A strand surface that mixes aromatic and aliphatic side chains, bordered by polar and charged loops, poses a familiar chemical problem: a binder must cover the nonpolar groups without stranding the polar ones away from water. Here the site belongs to a PD(D/E)XK endonuclease domain-containing protein from Candidatus Nitrosopelagicus sp., and the binder is a nanobody. All structures and outcomes described are model predictions, not experimental results.

Target sequence: MSEKENSKQITGNAGLFYASYQLAKRGWNVLPTSRNSKGPDLFIYSQDGKKMYKIQVKALSKHNHINPGKMDSWLMNDIIIICTNVYSNPEIYIGKPKQFTVNKHGWIQKDSYTKFKDNWKIIK

Starting nanobody: QVQLQESGGGLVQAGGSLRLSCVASGRTISDDTSVWFRQAPGKERKFVAAIYETSTKYAESVKGRFTISRDNAKNTVHLQMNSLKPEDTAVYYCHSFDPKTNDQYWGKGTQVTVSS

Folding the sequences together gives this model.
Amino acid sequence: MSEKENSKQITGNAGLFYASYQLAKRGWNVLPTSRNSKGPDLFIYSQDGKKMYKIQVKALSKHNHINPGKMDSWLMNDIIIICTNVYSNPEIYIGKPKQFTVNKHGWIQKDSYTKFKDNWKIIK
Amino acid sequence: QVQLQESGGGLVQAGGSLRLSCVASGRTISDDTSVWFRQAPGKERKFVAAIYETSTKYAESVKGRFTISRDNAKNTVHLQMNSLKPEDTAVYYCHSFDPKTNDQYWGKGTQVTVSS
Repeated sequence: MSEKENSKQITGNAGLFYASYQLAKRGWNVLPTSRNSKGPDLFIYSQDGKKMYKIQVKALSKHNHINPGKMDSWLMNDIIIICTNVYSNPEIYIGKPKQFTVNKHGWIQKDSYTKFKDNWKIIK
Repeated sequence: QVQLQESGGGLVQAGGSLRLSCVASGRTISDDTSVWFRQAPGKERKFVAAIYETSTKYAESVKGRFTISRDNAKNTVHLQMNSLKPEDTAVYYCHSFDPKTNDQYWGKGTQVTVSS
């Protein structure tokens, strides 16, 4: 595995674990999916089972543009969590898939999602 | 009509074991998230364990003692409960979550009573 591929996997795992920690301390049961899963990165459940969310986590080493990937997969999720600066002071941005603006090149620009910082109120 | 039917509950002495089963009919649950919840008398319903594909999650109070598994050929979810304690006394509910539709299905529950 190349050094670049290892770095992407480590970054992805760091963001996934950080997002999972933040969800768990807020009282959610967090069920990660396998790498080969066809679905979201996380399923989360409230303790009483009344609330469930499908979550995709996008992790970055710095604050940068986001590639949503295939829109069918993106839109399948209830919540998108973007985790930036995963190796220093991680920051969390939270939105529903359709709330993110995808530009003509297929990217979500780094300045377009800053408004979702710490938007934990939509996960309740 | 979709139904989840739990079985395998009963009375057992502390330290004993029980195996709960949840048989689904009316839909195939192999692609669902399957969850066990429990509710003690006068208490809120609480998460026990979940399984999706090969991933599992357990409540801290049951970790190491309970094992969730799924038999897709029989459309059945199991909860193996070992080293049972009186605190495990509750009605245990099977739950299935369809991630494609967000539909939820609940069983009627099975009583587990652990005597000291």

Numbering runs sequentially along each chain and follows no antibody scheme. The target presents Leu31, Phe43, Tyr45, Met52 and Lys54 on strands, with loops at residues 33–40 and 46–50. The nanobody meets them with its three CDR loops and part of its framework. Every edit is made in the nanobody and judged against the working design, the best one so far.

## Design 1: Tyr52Arg

Tyr52Arg replaces a CDR2 ring that rests against the target's Leu31, Thr33 and Phe43. In this variant, the predicted interaction with the target is greatly weakened, and the edit is dropped. The model cannot place the binder reliably, so new contacts are unknown. A flexible, charged chain is probably a poor substitute for a ring on this largely nonpolar patch.

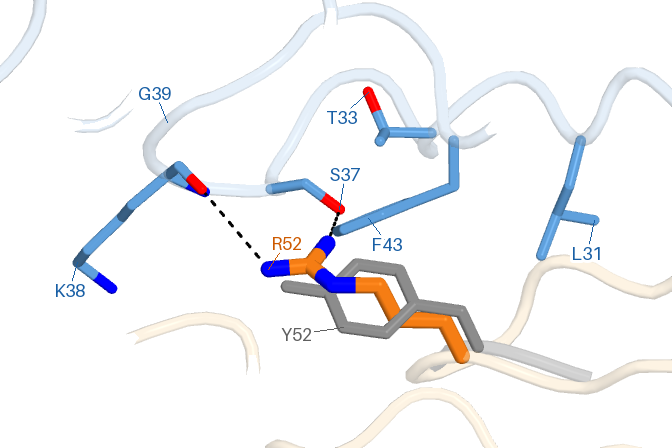
Tyr52Arg beside target Leu31, Thr33 and Phe43, with the old side chain in gray, the new one in orange and target residues in blue. Here and below, any dashes link polar atoms that lie close in one sampled model; a bond that most other predictions lack is treated as absent in the text.

## Design 2: Ala50Glu

Ala50Glu enlarges a CDR2 residue that only grazes the target's Leu31. The model says it severely weakens the interface, and alanine stays. No dependable pose emerges. A carboxylate here would plausibly give up water with no partner to compensate.

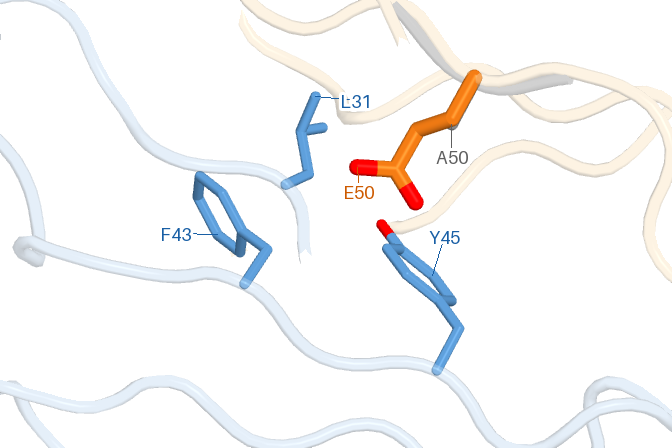
Ala50Glu overlaid on the earlier design's pose, near target Leu31, Phe43 and Tyr45.

## Design 3: Thr33Tyr

Thr33Tyr alters a CDR1 residue that lies against the target's Tyr45 and hydrogen-bonds to it. The edit is predicted to be strongly affinity-reducing and is discarded. The binding geometry becomes uncertain, perhaps because a large ring cannot fit the space a threonine fills.

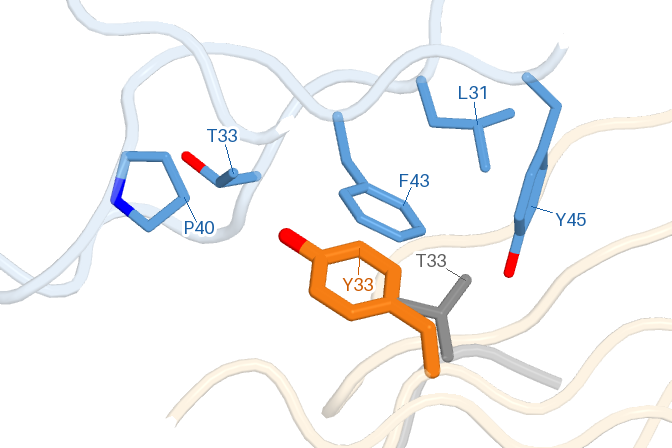
Thr33Tyr near target Leu31, Phe43 and Tyr45.

## Design 4: Tyr52Ile and Glu53Ser

Tyr52Ile removes the ring from target Leu31, Thr33 and Phe43, while Glu53Ser shortens its CDR2 neighbor, which hydrogen-bonds to target Ser34. Introduced into the working design, the pair produces a large loss in predicted binding, and neither is kept. The model settles on no clear arrangement. Lost ring surface, a lost hydrogen bond or both could be responsible.

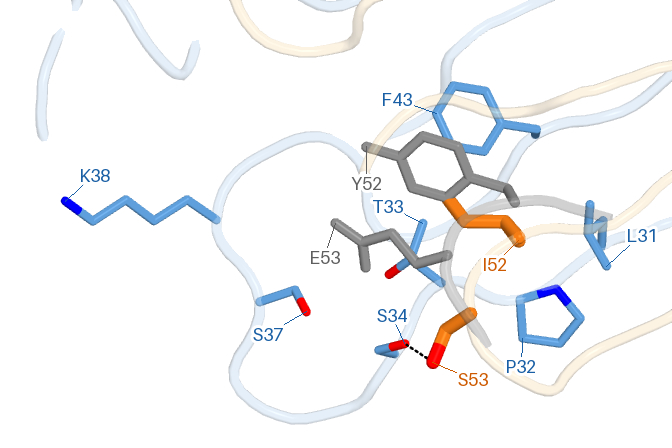
Tyr52Ile and Glu53Ser near target Leu31, Thr33, Ser34 and Phe43.

## Design 5: Thr33Val

Thr33Val exchanges a hydroxyl for a methyl in the CDR1 residue that touches and hydrogen-bonds to target Tyr45. In this variant, the computed interaction is greatly strengthened, and it becomes the working design.

The valine contacts both Phe43 and Tyr45 of the target, and the binder's Phe37 and His95 also close against Tyr45. Valine has nearly the shape of threonine, so it can make the spot nonpolar without the bulk of tyrosine. Covering the target's rings appears to be worth more than the hydrogen bond.

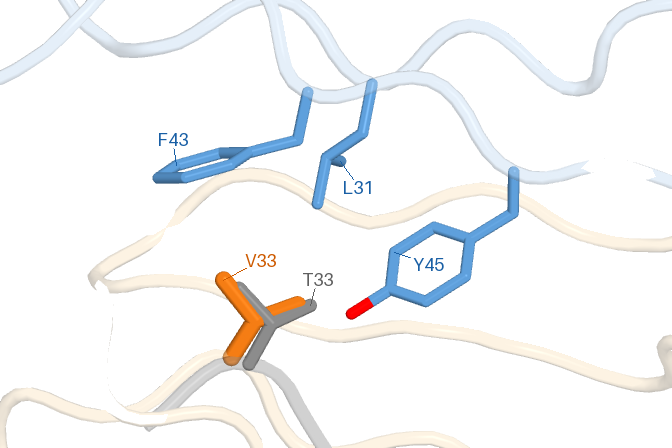
Thr33Val beside target Leu31, Phe43 and Tyr45.

## Design 6: Ser55Arg and His95Glu

Ser55Arg changes a CDR2 residue that hydrogen-bonds to the backbone of target Pro32, and His95Glu changes a CDR3 residue lying against target Tyr45. The model says the pair weakens the interface, and the working design stands.

The arginine trades the hydrogen bond for contact with target Thr33, and the glutamate merely brushes target Met52. Binder Phe37 leaves target Tyr45, and binder Lys57 leaves target Val30. New hydrogen bonds, from binder Asn102 to target Asp78 and binder Gln104 to the backbone of target Gly49, apparently do not compensate. Either edit could be the cause.

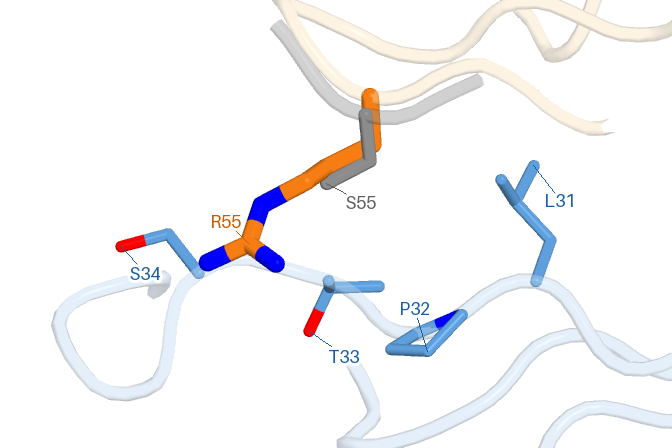
Ser55Arg near target Leu31, Pro32, Thr33 and Ser34.

## Design 7: Asn102Gly

Asn102Gly removes a CDR3 side chain from a residue that hydrogen-bonds to target Lys54. The prediction marks it as strongly affinity-reducing, so asparagine remains.

Glycine makes only glancing contact with the lysine. Farther away, binder Phe37 loses target Tyr45, and binder Phe47 no longer rests against target Gln47. The asparagine probably helps seat the binder, although glycine's flexibility may also unsettle the loop.

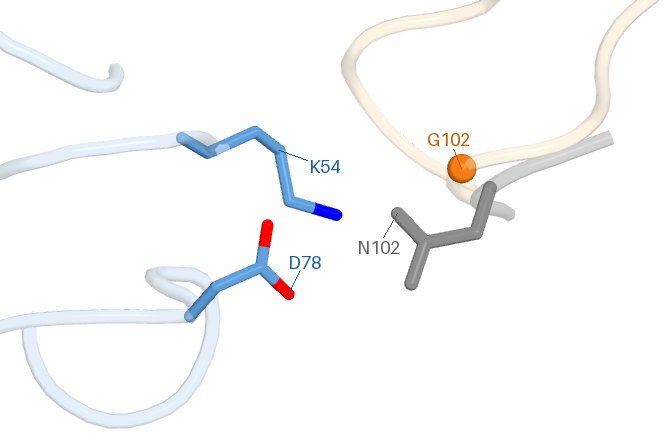
Asn102Gly near target Lys54 and Asp78.

## Design 8: Val33Ile and Ser55Ile

Val33Ile adds a carbon to the residue spanning target Phe43 and Tyr45, while Ser55Ile replaces the hydrogen-bond partner of the target's Pro32 backbone. Together they produce a large loss in modelled binding and are set aside.

Binder Ile33 touches target Phe43 but not Tyr45, and binder Phe97 loses its own contact with Phe43. Binder Ile55 meets target Thr33 without the hydrogen bond. Crowding at position 33 and the missing hydroxyl at 55 are both plausible causes.

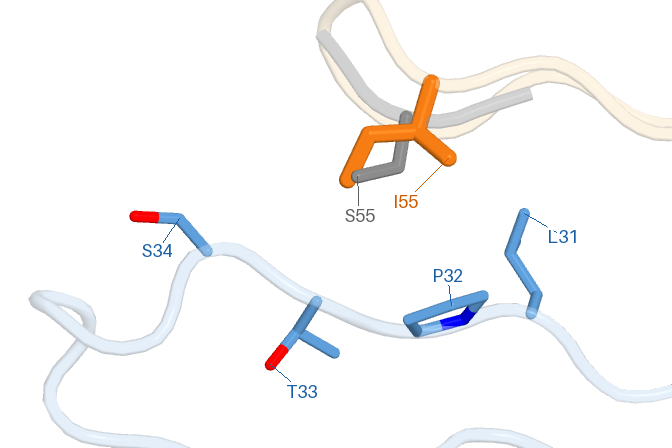
Ser55Ile near target Leu31, Pro32, Thr33 and Ser34.

## Design 9: Pro99Val

Pro99Val alters a CDR3 residue that touches target Phe43 and hydrogen-bonds through its backbone to target Lys54. In this variant, the predicted interaction is strengthened, and the edit is carried forward.

Valine keeps both interactions. Binder Asn102 gains a hydrogen bond to target Asp78, while binder His95 loses contact with target Tyr45. These contacts do not clearly explain the gain; removing proline's constraint may let the loop settle better.

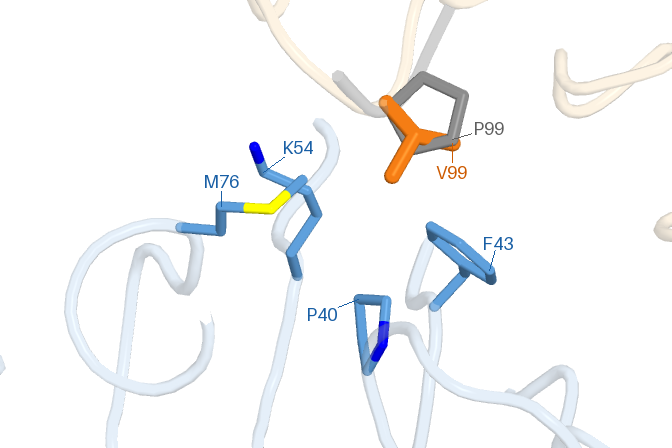
Pro99Val near target Pro40, Phe43, Lys54 and Met76.

## Design 10: Thr28Ser and Val99Trp

Thr28Ser trims a CDR1 residue with no persistent target contact. Val99Trp enlarges the residue that touches target Phe43 and bonds through its backbone to target Lys54. The model says the pair strengthens the interface, and both edits join the working design.

Tryptophan keeps the backbone bond and spreads across target Lys38, Gly39, Pro40, Phe43, Lys54 and Met76. Binder Tyr52 gains a hydrogen bond to the backbone of target Lys38, and binder His95 returns to target Tyr45, though binder Asn102 releases target Asp78. Ser28 stays out of contact. The broad indole is therefore the likelier source of the gain, but neither edit is tested alone.

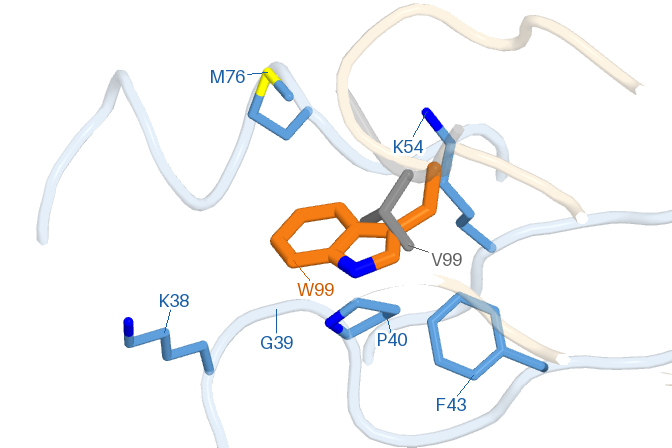
Val99Trp among target Lys38, Gly39, Pro40, Phe43, Lys54 and Met76.

## Design 11: His95Tyr and Trp99Thr

His95Tyr enlarges a residue touching target Tyr45 and Met52, and Trp99Thr removes the indole that reaches from the target's Lys38–Pro40 loop to Met76. The combination is predicted to be strongly affinity-reducing and is not retained.

Threonine keeps only target Phe43 and the backbone bond to Lys54, and the new tyrosine keeps only target Met52. Binder Val33 and Val35 both leave target Tyr45, with Val33 now touching Met52. Binder Asn102 regains target Asp78, but the reduced coverage around position 99 and target Tyr45 probably outweighs this. The two edits cannot be separated.

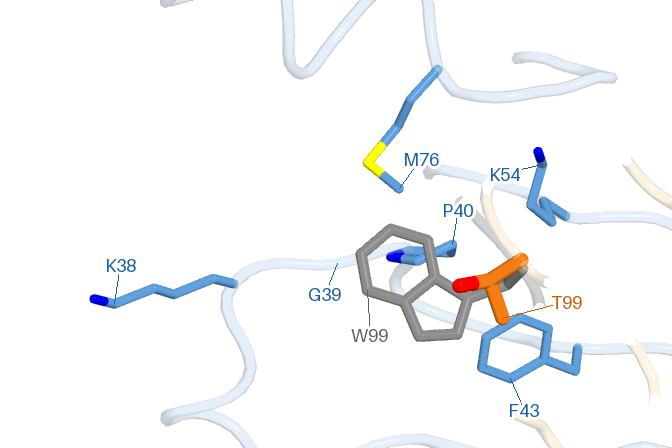
Trp99Thr among target Lys38, Gly39, Pro40, Phe43, Lys54 and Met76.

## Design 12: Lys57Tyr and Asp103Glu

Lys57Tyr replaces a CDR2 side chain lying along target Val30 and Leu31, and Asp103Glu lengthens a CDR3 residue with no lasting target contact. Introduced into the working design, they produce essentially no net change in predicted binding and are not adopted. Tyrosine keeps both contacts and adds target Asn29, while the glutamate remains unengaged. Either a ring or lysine's hydrocarbon stem seems able to cover this spot.

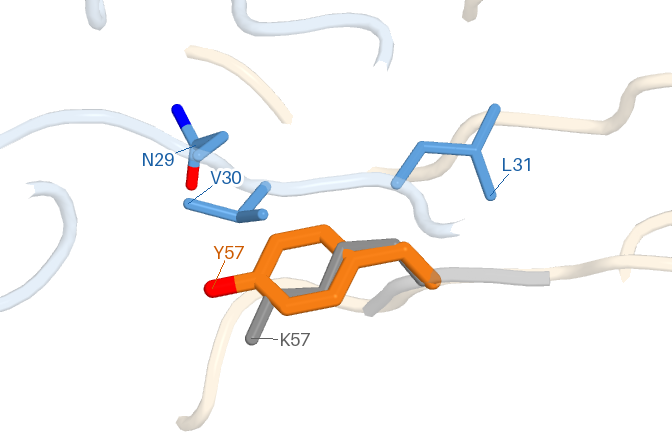
Lys57Tyr beside target Asn29, Val30 and Leu31.

## Design 13: Tyr52Ile and Asn102Glu

Tyr52Ile replaces the residue that now contacts target Thr33 and Phe43 and hydrogen-bonds to the Lys38 backbone. Asn102Glu puts a charge on the hydrogen-bond partner of target Lys54. In this variant, the computed interaction is greatly weakened, and both edits are dropped.

Isoleucine touches target Leu31, Thr33 and Phe43 but cannot supply the hydrogen bond. Binder Glu53 loses target Ser37, and binder Lys57 shifts from target Val30 and Leu31 to Asn29. The new glutamate forms a salt bridge with target Lys54, yet also approaches the negative charge of target Asp78. That repulsion, the disturbed CDR2 or both may account for the loss.

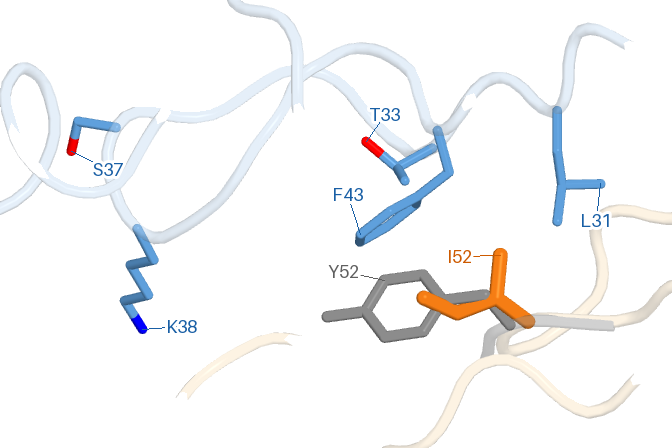
Tyr52Ile near target Leu31, Thr33, Lys38 and Phe43.

## Design 14: Ala50Glu

Ala50Glu is now made in the current working design, where the alanine still only skims target Leu31. The model says it severely weakens the interface, and it is discarded.

This time the contacts can be read. The glutamate presses against target Leu31, which binder Ser55 also reaches, while binder Lys57 loses both Val30 and Leu31. A charge against leucine, together with displaced neighbors, probably explains the cost.

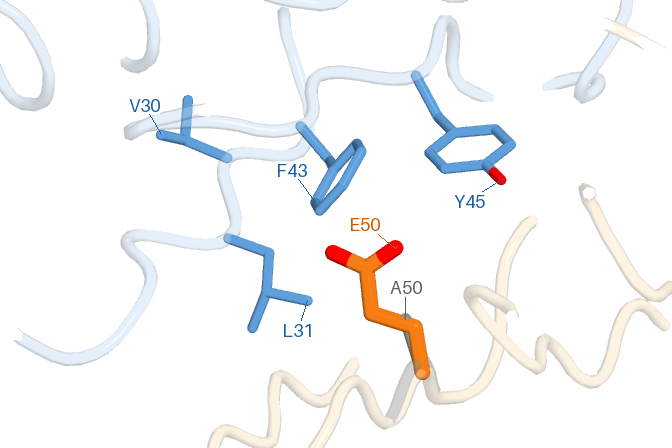
Ala50Glu near target Val30, Leu31, Phe43 and Tyr45.

## Design 15: Lys57Tyr

Lys57Tyr, made alone, replaces the lysine that runs along target Val30 and Leu31. It is predicted to be about affinity-neutral, and lysine stays. The ring again keeps those contacts and adds target Asn29, suggesting that extra surface here is tolerated but earns little.

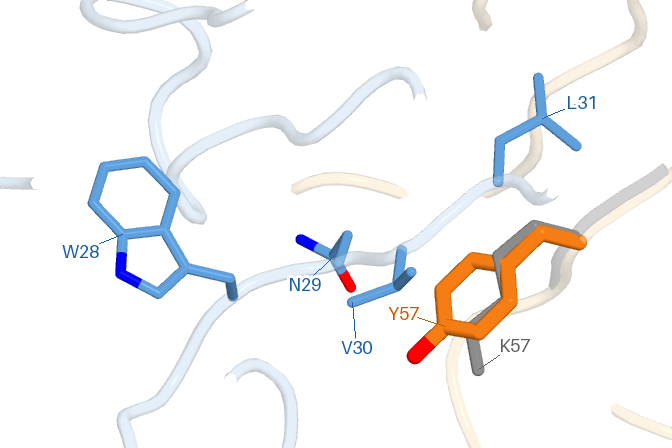
Lys57Tyr beside target Trp28, Asn29, Val30 and Leu31.

## Design 16: Ile51His

Ile51His changes a CDR2 residue in only marginal contact with target Leu31. It produces no appreciable change in modelled binding, and the working design is unchanged. Histidine is equally remote, although binder Ser55 gains contact with that leucine. This side chain probably contributes little to recognition.

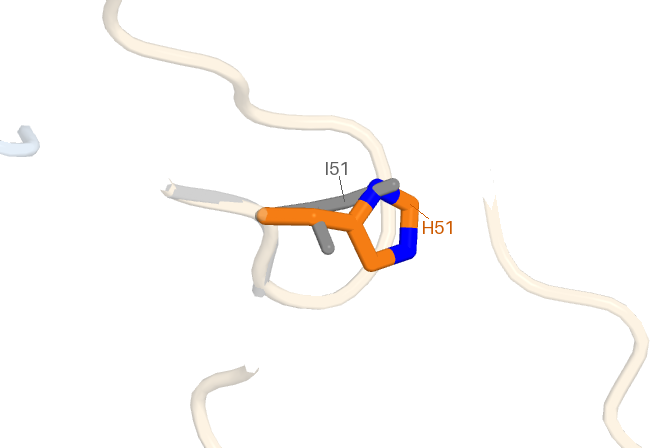
Ile51His, with no target residue near enough to be drawn.

## Design 17: Ala50Lys and Tyr52Asn

Ala50Lys puts a long, positive side chain where alanine grazes target Leu31. Tyr52Asn replaces the residue touching target Thr33 and Phe43 and bonded to the Lys38 backbone. In this variant, the predicted interaction is greatly weakened, and neither edit is kept. No trustworthy pose is found. Crowding or charge at position 50 and lost ring surface at 52 could each contribute.

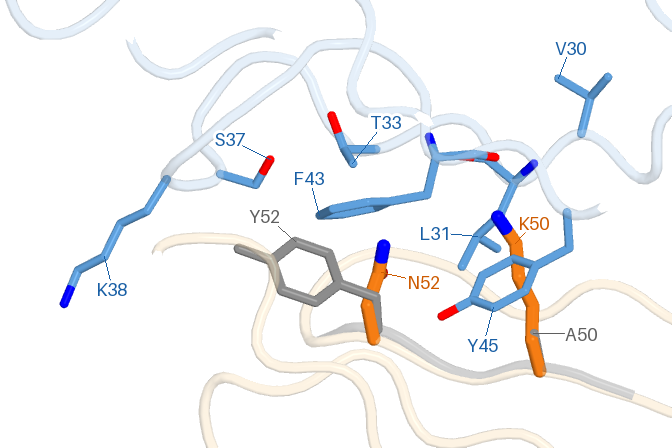
Tyr52Asn and Ala50Lys overlaid on the earlier design's pose, near target Leu31, Thr33, Lys38 and Phe43.

## Design 18: Tyr52Gly and Asn102Glu

Tyr52Gly removes the side chain that meets target Thr33, Phe43 and the Lys38 backbone, while Asn102Glu replaces the neutral partner of target Lys54. The model says the pair severely weakens the interface, and both are dropped. The binder's position is left unresolved. An empty space over target Phe43 and repulsion from target Asp78 are possible reasons.

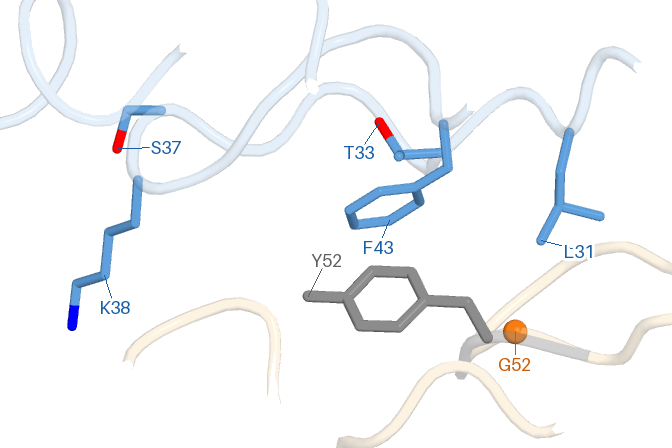
Tyr52Gly near target Leu31, Thr33, Lys38 and Phe43.

## What the target asks of a binder

The best design overall is Design 10, which differs from the start by Thr28Ser, Thr33Val and Pro99Trp. Its predicted binding is far better than the starting nanobody's, and its interface is modelled with confidence.

Final nanobody: QVQLQESGGGLVQAGGSLRLSCVASGRSISDDVSVWFRQAPGKERKFVAAIYETSTKYAESVKGRFTISRDNAKNTVHLQMNSLKPEDTAVYYCHSFDWKTNDQYWGKGTQVTVSS

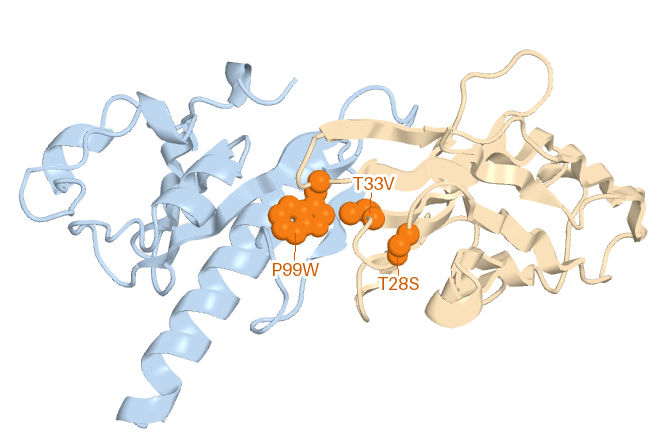
The final complex, with the target in pale blue, the binder in pale orange and side chains that differ from the start as orange spheres.

The predictions favor close nonpolar coverage of the target's Phe43 and Tyr45. Binder position 33 does best with a compact valine spanning both rings, flanked by binder Val35, Phe37, His95 and Phe97. Position 99 has room for more: the best design lays a tryptophan between the target's Lys38–Pro40 loop and Met76. Position 52 favors tyrosine, which offers a ring to target Phe43 and a hydrogen bond to the Lys38 backbone; every design replacing it fares far worse.

Around this center, the predictions favor a small alanine at binder position 50 and a neutral asparagine at 102, facing target Lys54. Ser55 and His95 also seem worth keeping, though they are changed only alongside other edits. Framework Arg45 and Phe47, never varied, hydrogen-bond to the backbone of target Asp48 and Gln47, respectively. Positions 51, 57 and 103 tolerate the edits tried without gain.

The predictions argue against bulk at binder position 33, charge at 50 or 52, and removing the side chain at 102. An acid at 102 is also suspect, since reaching the target's Lys54 brings it close to Asp78.